How does a protein take hold of a surface that is part greasy helix and part polar loop? Nonpolar side chains gain from being buried, while acids and exposed backbone give up their water only at a cost. That was the problem facing a nanobody at one site on a bacterial DUF4376 domain-containing protein. The structures and binding effects here are all computed estimates, and only experiments could confirm them.

The target sequence was: MSHVWTVQALDYAVSSGGKTNVVGTVHWRATKTQGDDIVEVYGTVGLADPGDTFIEWAKVTQADAIAWAKAALGSDEVTRLEASLDAQLTEKITPTTGSGRPWAA

The starting nanobody was: QVQLVETGGGLVQAGGSLRLSCAASGSISSIKIVGWFRQAPGKEREFVATIFLYIGVTYYADSVKGRFTISRDNGKNMVYLQMHSLKPEDTAIYYCAASKGYDYDGDEGYDYWGQGTQVTVSS

Backbone model:
Amino acid sequence: MSHVWTVQALDYAVSSGGKTNVVGTVHWRATKTQGDDIVEVYGTVGLADPGDTFIEWAKVTQADAIAWAKAALGSDEVTRLEASLDAQLTEKITPTTGSGRPWAA
Amino acid sequence: QVQLVETGGGLVQAGGSLRLSCAASGSISSIKIVGWFRQAPGKEREFVATIFLYIGVTYYADSVKGRFTISRDNGKNMVYLQMHSLKPEDTAIYYCAASKGYDYDGDEGYDYWGQGTQVTVSS
């Protein structure tokens, strides 16, 4: 079982520092699955200014964006998010709490 | 196929500075990160620093943080390791390495390696 990261969208500046379509924010999602049980966390993270290096919008891959998001979040935050998925999945498979409205049918 | 050539090694007194250079050639468009590793006599090769070529994010081993700076010049296909406040324990062969992926802090994550350059810090 592994954590699967995906990128739902990239926000970009149309023009920044003499460059076109500069990626500035990654909308990320992380999931963990066991059988039919799926849990997820998601969010956004801002990227550092690319400085002297730039990659054209058309050449950005999802693998690039995932790596950039993890780097920008930092290893502690990635670990915390993945541990949260582990805990959520365990609770979903073997619930210890619940919620609901007894008056609803 | 990617070739990496390190230069800039040498003998320096403790407290001194050196700048290592890594020149990349060949099919370099697939390279995502470049890192520096070092191996002292009788020790395992260890991670020193890595730079993400496109977004400029850098990582450092704790033992060099604040003293070493990794940088890149993509126009010249060069990566640099600027070393300040050198200590005798920094003595090692320094290797430049490049990866097509993003697994940066272990030597198993790197696809291409240079032949190394010797850095010797005298006390």

Residues are numbered sequentially along each chain, without an antibody numbering scheme. The target offered helical Asp64, Ala67, Trp68 and Ala71 beside a loop stretch from Leu47 to Ile55. The nanobody's CDR2 spanned both, with Phe52, Ile55, Val57 and Tyr59 on the helix and Leu53 and Tyr54 on the loop. Its Lys32 and Tyr102 engaged target Asp64, while framework residues Arg72 and Asn74 hydrogen-bonded to the loop. Each mutant was built on the best nanobody so far, the working design, and compared with it.

Leu53→Phe/Gly56→Lys, both in CDR2, was predicted to make binding stronger. Leu53 had made a backbone hydrogen bond to target Thr53, which Phe53 only brushed. Gly56 had lacked a steady partner, whereas Lys56 grazed target Asp49, Pro50 and Gly51. Binder Phe52 shifted from target Ala71 to Trp68, and Asn74 let go of target Thr53. A positive charge may suit this acidic loop, but neither mutation could be credited alone. Both entered the working design.

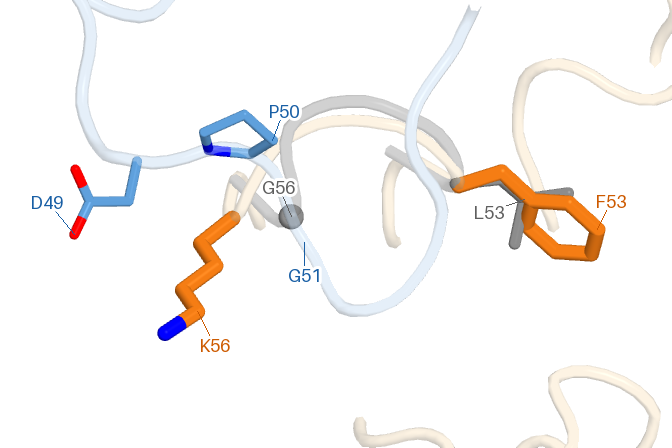
Leu53→Phe/Gly56→Lys near target Asp49, Pro50 and Gly51, with old side chains in gray, new ones in orange and target residues in blue. Here and below, any dashes link polar atoms that lie close in one sampled model; some don't hold up in repeat predictions, and the text doesn't count them.

With Val57→Leu/Lys100→Leu, the binder was expected to bind far less tightly. Val57 had rested on target Ala71, while Lys100 in CDR3 had no lasting contact. The mutant could not be placed reliably on the target. A longer side chain might crowd the helix, but the lost charge could also have mattered. The pair was dropped.

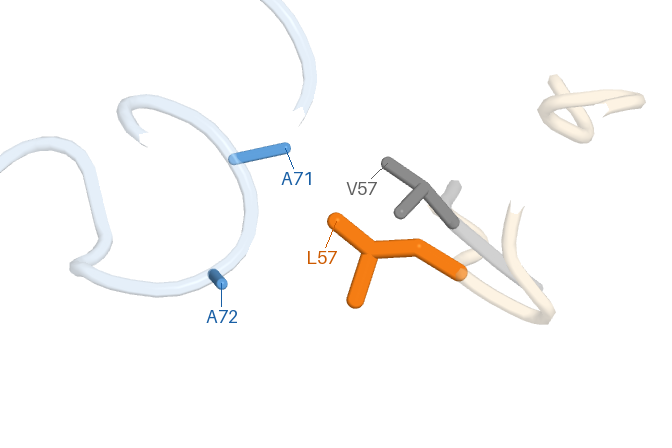
Val57→Leu beside target Ala71 and Ala72.

For Tyr54→Arg/Asp105→Gly, the predicted binding outlook was strongly negative. Tyr54 had packed against target Ile55, and Asp105 in CDR3 had no regular partner. No dependable binding mode emerged. Arginine may be a poor substitute for a ring on a nonpolar surface, though glycine could also have loosened CDR3. Neither was kept.

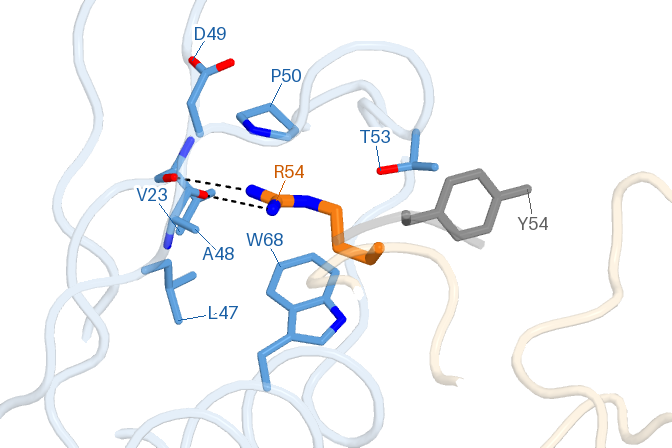
Tyr54→Arg with target Val23, Leu47 to Pro50, Thr53 and Trp68.

Phe52→Val/Phe53→Thr made computed binding much weaker. Phe52 had covered target Ala67 and Trp68, with Phe53 just reaching target Thr53. With both rings replaced by short, branched side chains, the complex became uncertain, plausibly because too little nonpolar surface remained. Both phenylalanines stayed.

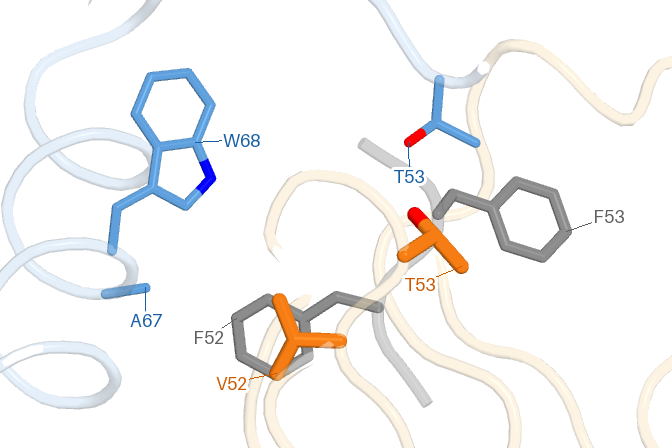
Phe52→Val/Phe53→Thr near target Thr53, Ala67 and Trp68.

With Ile55→Val, the binder was expected to bind less tightly. Its isoleucine had touched both target Leu47 and Trp68, bridging loop and helix. Valine is just one carbon smaller, yet it left the nanobody's placement in doubt, suggesting that the bridge needed the extra reach. Isoleucine was retained.

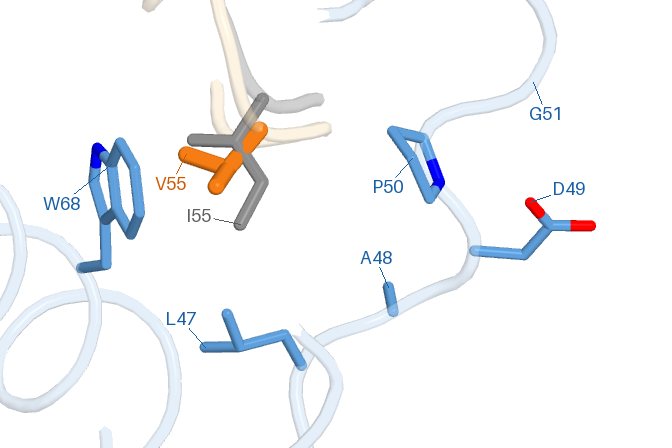
Ile55→Val beside target Leu47 to Gly51 and Trp68.

The modelled binding outlook for Phe52→Trp was positive. Phenylalanine had lain on target Ala67 and Trp68, and tryptophan extended this to Ala71, although binder Tyr59 lost its packing there. Alanines leave a helix face fairly flat, which probably let the broader ring settle against it. Trp52 joined the working design.

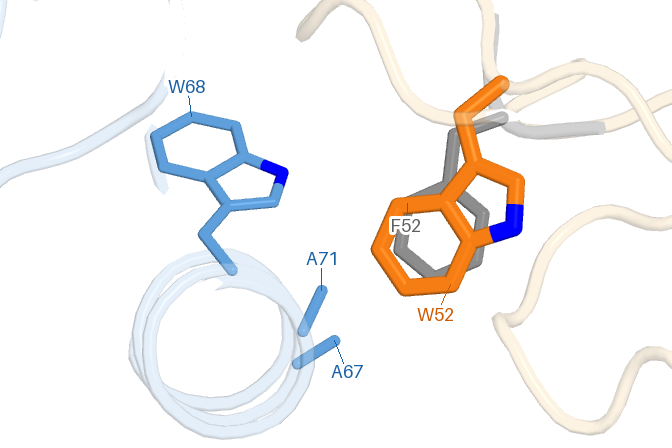
Phe52→Trp against target Ala67, Trp68 and Ala71.

Val34→Met/Asp107→Ser was predicted to strengthen binding. Neither position, in CDR1 and CDR3 respectively, touched the target consistently before or after, so the contacts did not explain the gain. Both mutations were carried forward.

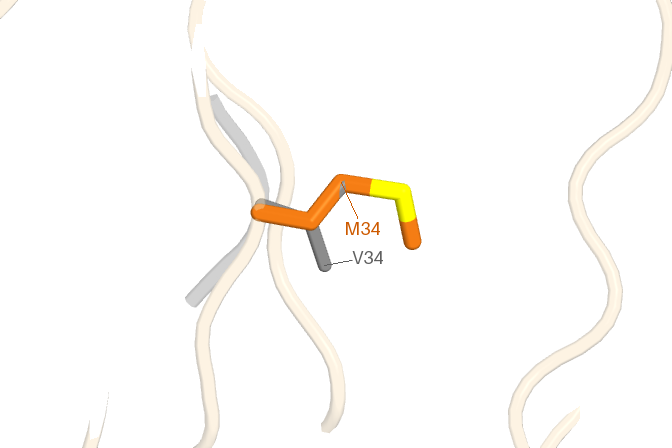
Val34→Met, with no target residue close enough to be drawn.

With Phe53→Val/Tyr54→Arg, much looser binding was expected. In the working design, Phe53 and Tyr54 now made backbone-to-backbone hydrogen bonds with target Thr53 and Gly51, respectively. Tyr54 also packed on target Thr53, Phe54, Ile55 and Trp68. The mutant found no convincing position, perhaps because the rings had helped hold the two backbones together. It was set aside.

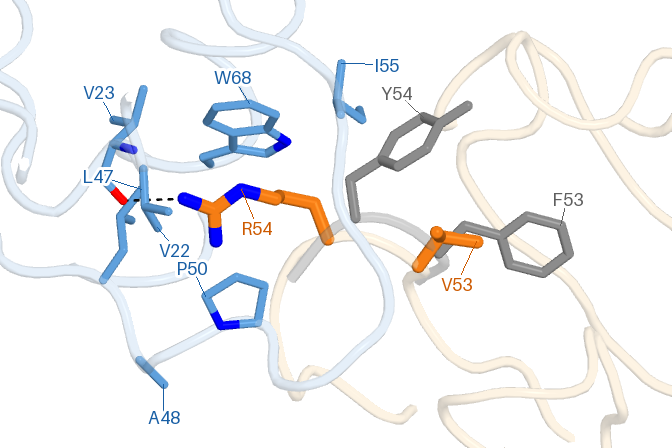
Phe53→Val/Tyr54→Arg with target Val22, Val23, Leu47, Ala48, Pro50, Ile55 and Trp68.

Ile55→Trp had a sharply negative predicted outlook for binding. Isoleucine had been leaning on target Trp68, and tryptophan reached Leu47, Ala48 and Pro50 as well. But binder Phe53 and Tyr54 lost their backbone bonds to the loop, and Tyr54 came off target Trp68. The bulky ring apparently gained its contacts by displacing its neighbours. With smaller and larger replacements both faring worse, isoleucine stayed.

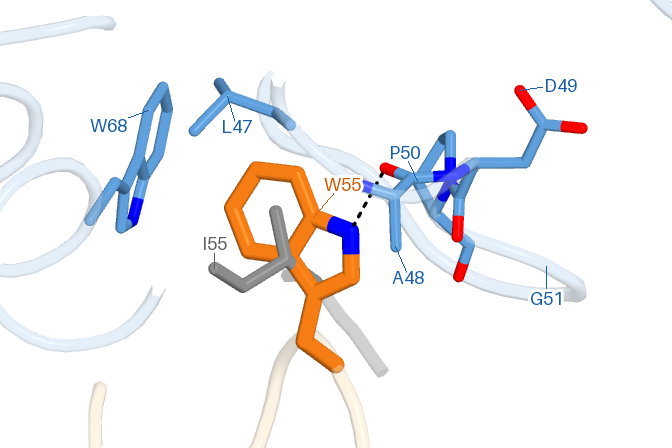
Ile55→Trp beside target Leu47 to Gly51 and Trp68.

Tyr59→Phe made predicted binding stronger. Either ring only skimmed target Ala71, but a backbone hydrogen bond appeared between binder Gly75 and target Asp52. Removing the hydroxyl may have suited the nonpolar helix face or subtly shifted the nanobody, though the local contact gave no explanation. Phe59 was adopted.

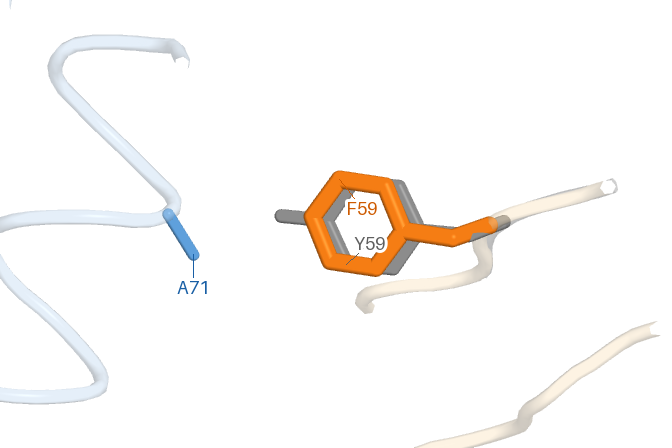
Tyr59→Phe next to target Ala71.

With Phe53→Gln/Tyr54→Ile, the binder was expected to hold far less tightly. Both positions lost their backbone bonds to the loop. Gln53 merely grazed target Asp52, and Ile54 kept only target Trp68 from tyrosine's broad footprint. Binder Lys56 and Asn74 gained packing on target Gly51 and Asp52, but Arg72 and Gly75 lost their hydrogen bonds to target Thr53 and Asp52. The new packing seemed a poor exchange, and the pair was discarded.

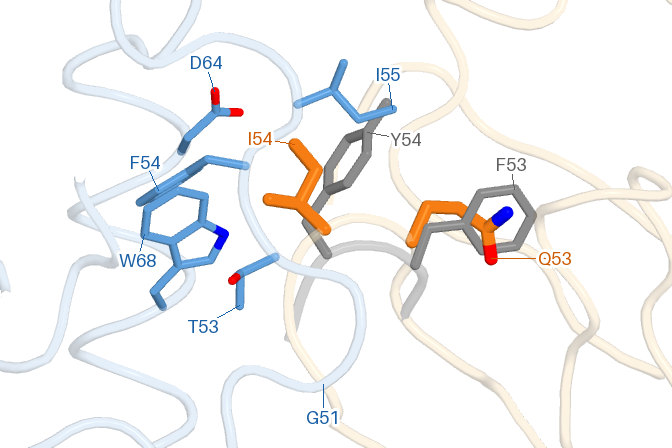
Phe53→Gln/Tyr54→Ile with target Gly51, Thr53, Phe54, Ile55, Asp64 and Trp68.

For Phe53→Gln alone, the computed binding outlook was strongly negative. Gln53 still made a hydrogen bond involving backbone to target Thr53, but the backbone pairings of binder Tyr54 with target Gly51 and binder Gly75 with target Asp52 disappeared. This mutation was therefore enough for a large predicted loss, perhaps because the ring had steadied the surrounding backbone. Phe53 remained.

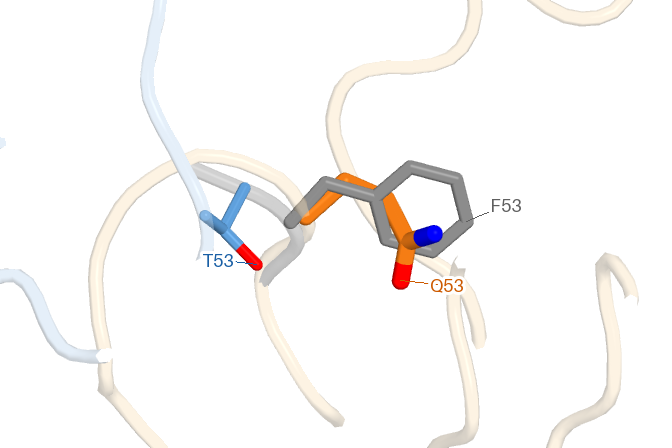
Phe53→Gln beside target Thr53.

Tyr54→Arg/Lys56→Gly was predicted to make binding much weaker. Tyr54 had supplied its broad packing and its bond to target Gly51, while Lys56 had come to lie against target Asp49 and pair with its backbone. No trustworthy complex was obtained, and either mutation might have been responsible. The working design was unchanged.

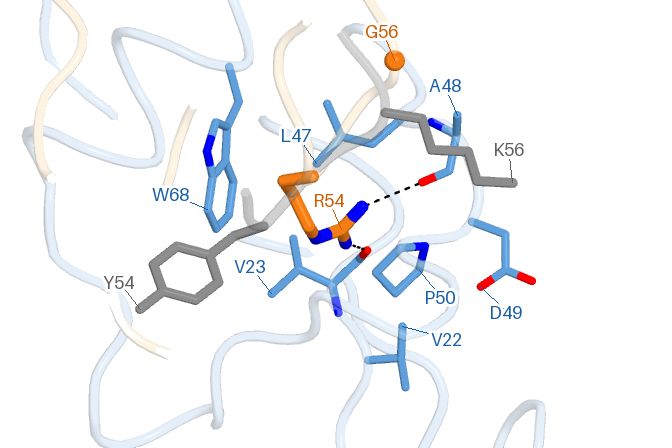
Tyr54→Arg/Lys56→Gly with target Val22, Val23, Leu47 to Pro50 and Trp68.

With Lys56→Gly by itself, the binder was expected to bind far less tightly. Its placement was unreliable even with Tyr54 intact, so the preceding loss could not be pinned on arginine. Glycine can still form backbone hydrogen bonds, but it has no side chain to lay against target Asp49, and its flexibility probably made the pairing harder to hold. Lys56 was kept.

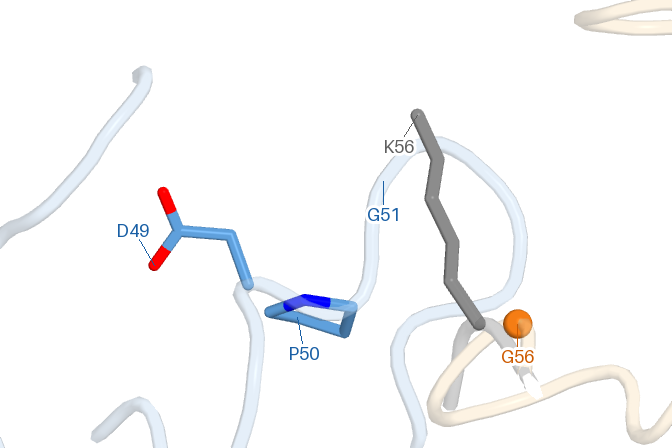
Lys56→Gly near target Asp49, Pro50 and Gly51.

Lys100→Arg/Gly106→Thr had a positive predicted outlook for binding. Neither CDR3 position had a persistent target contact in either form, and binder Gly75 lost its bond to target Asp52. The contacts thus left the improvement unexplained, although replacing glycine can stiffen a loop. Both mutations passed into the working design.

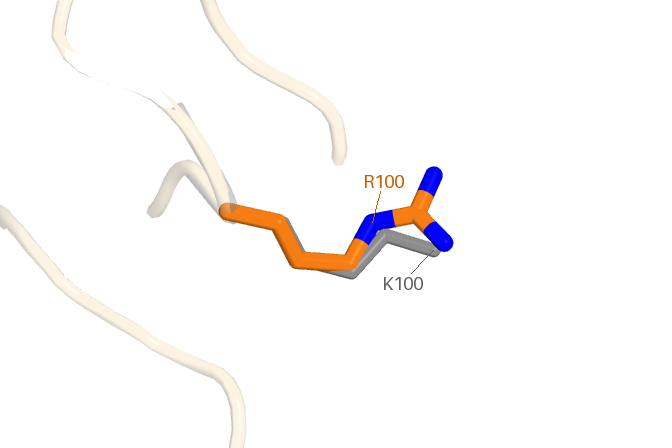
Lys100→Arg, with no target residue near enough to be shown.

Phe53→Glu made modelled binding weaker. Phe53 had been pairing its backbone with target Asp52 and Thr53, whereas Glu53 hydrogen-bonded to and packed on Thr53 alone. Binder Tyr54 traded target Trp68 for Phe54, and Arg72 lost its bond to target Thr53. As with glutamine, losing the ring seemed to unsettle the neighbours, and an acid may also be unwelcome beside this loop's aspartates. Phenylalanine was retained.

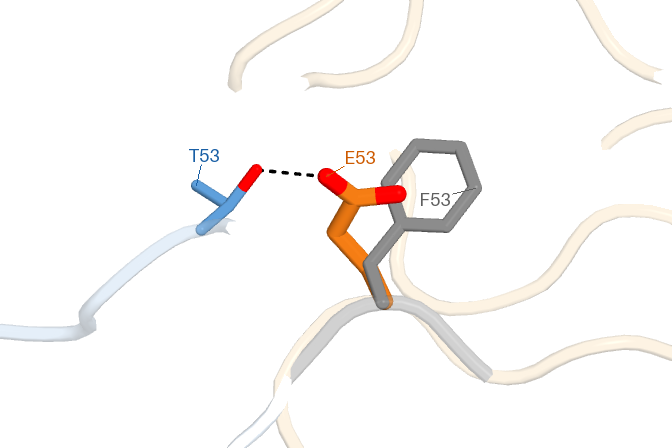
Phe53→Glu beside target Thr53.

The best design overall thus carried Val34→Met/Phe52→Trp/Leu53→Phe/Gly56→Lys/Tyr59→Phe/Lys100→Arg/Gly106→Thr/Asp107→Ser. It was predicted to bind far better than the starting nanobody, with a confidently modelled interface.

Its sequence was: QVQLVETGGGLVQAGGSLRLSCAASGSISSIKIMGWFRQAPGKEREFVATIWFYIKVTFYADSVKGRFTISRDNGKNMVYLQMHSLKPEDTAIYYCAASRGYDYDTSEGYDYWGQGTQVTVSS

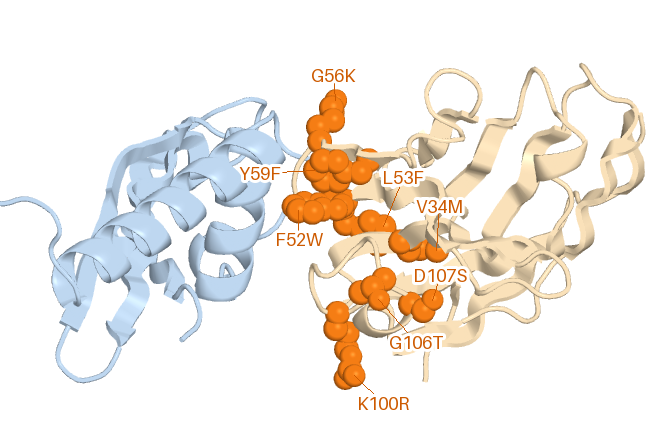
The whole final complex, with the target in pale blue, the binder in pale orange and side chains that differ from the start as orange spheres.

So what did this target want? On the helix, the predictions favored nonpolar cover: a broad tryptophan at binder position 52 across target Ala67, Trp68 and Ala71, with Val57 and Phe59 on Ala71. Between helix and loop, they favored isoleucine at binder position 55, fitted against target Leu47, Ala48 and Trp68. Binder Lys32 kept its salt bridge to target Asp64, and Tyr102 hydrogen-bonded to target Asp64 and Trp68, though neither was ever varied.

Along the loop, the predictions favored backbone pairing, with binder Phe53 on target Asp52 and Thr53, Tyr54 on target Gly51, and Lys56 on target Asp49, while binder Arg72 added a hydrogen bond to target Thr53. The ring of Tyr54 also packed on target Thr53, Ile55 and Trp68, although its replacements were never tested alone. The choices to avoid in the binder were glutamine or glutamate at 53, glycine at 56, and valine or tryptophan at 55. Above all, the predictions favored extra packing only where it left the backbone pairing between CDR2 and the target's loop intact.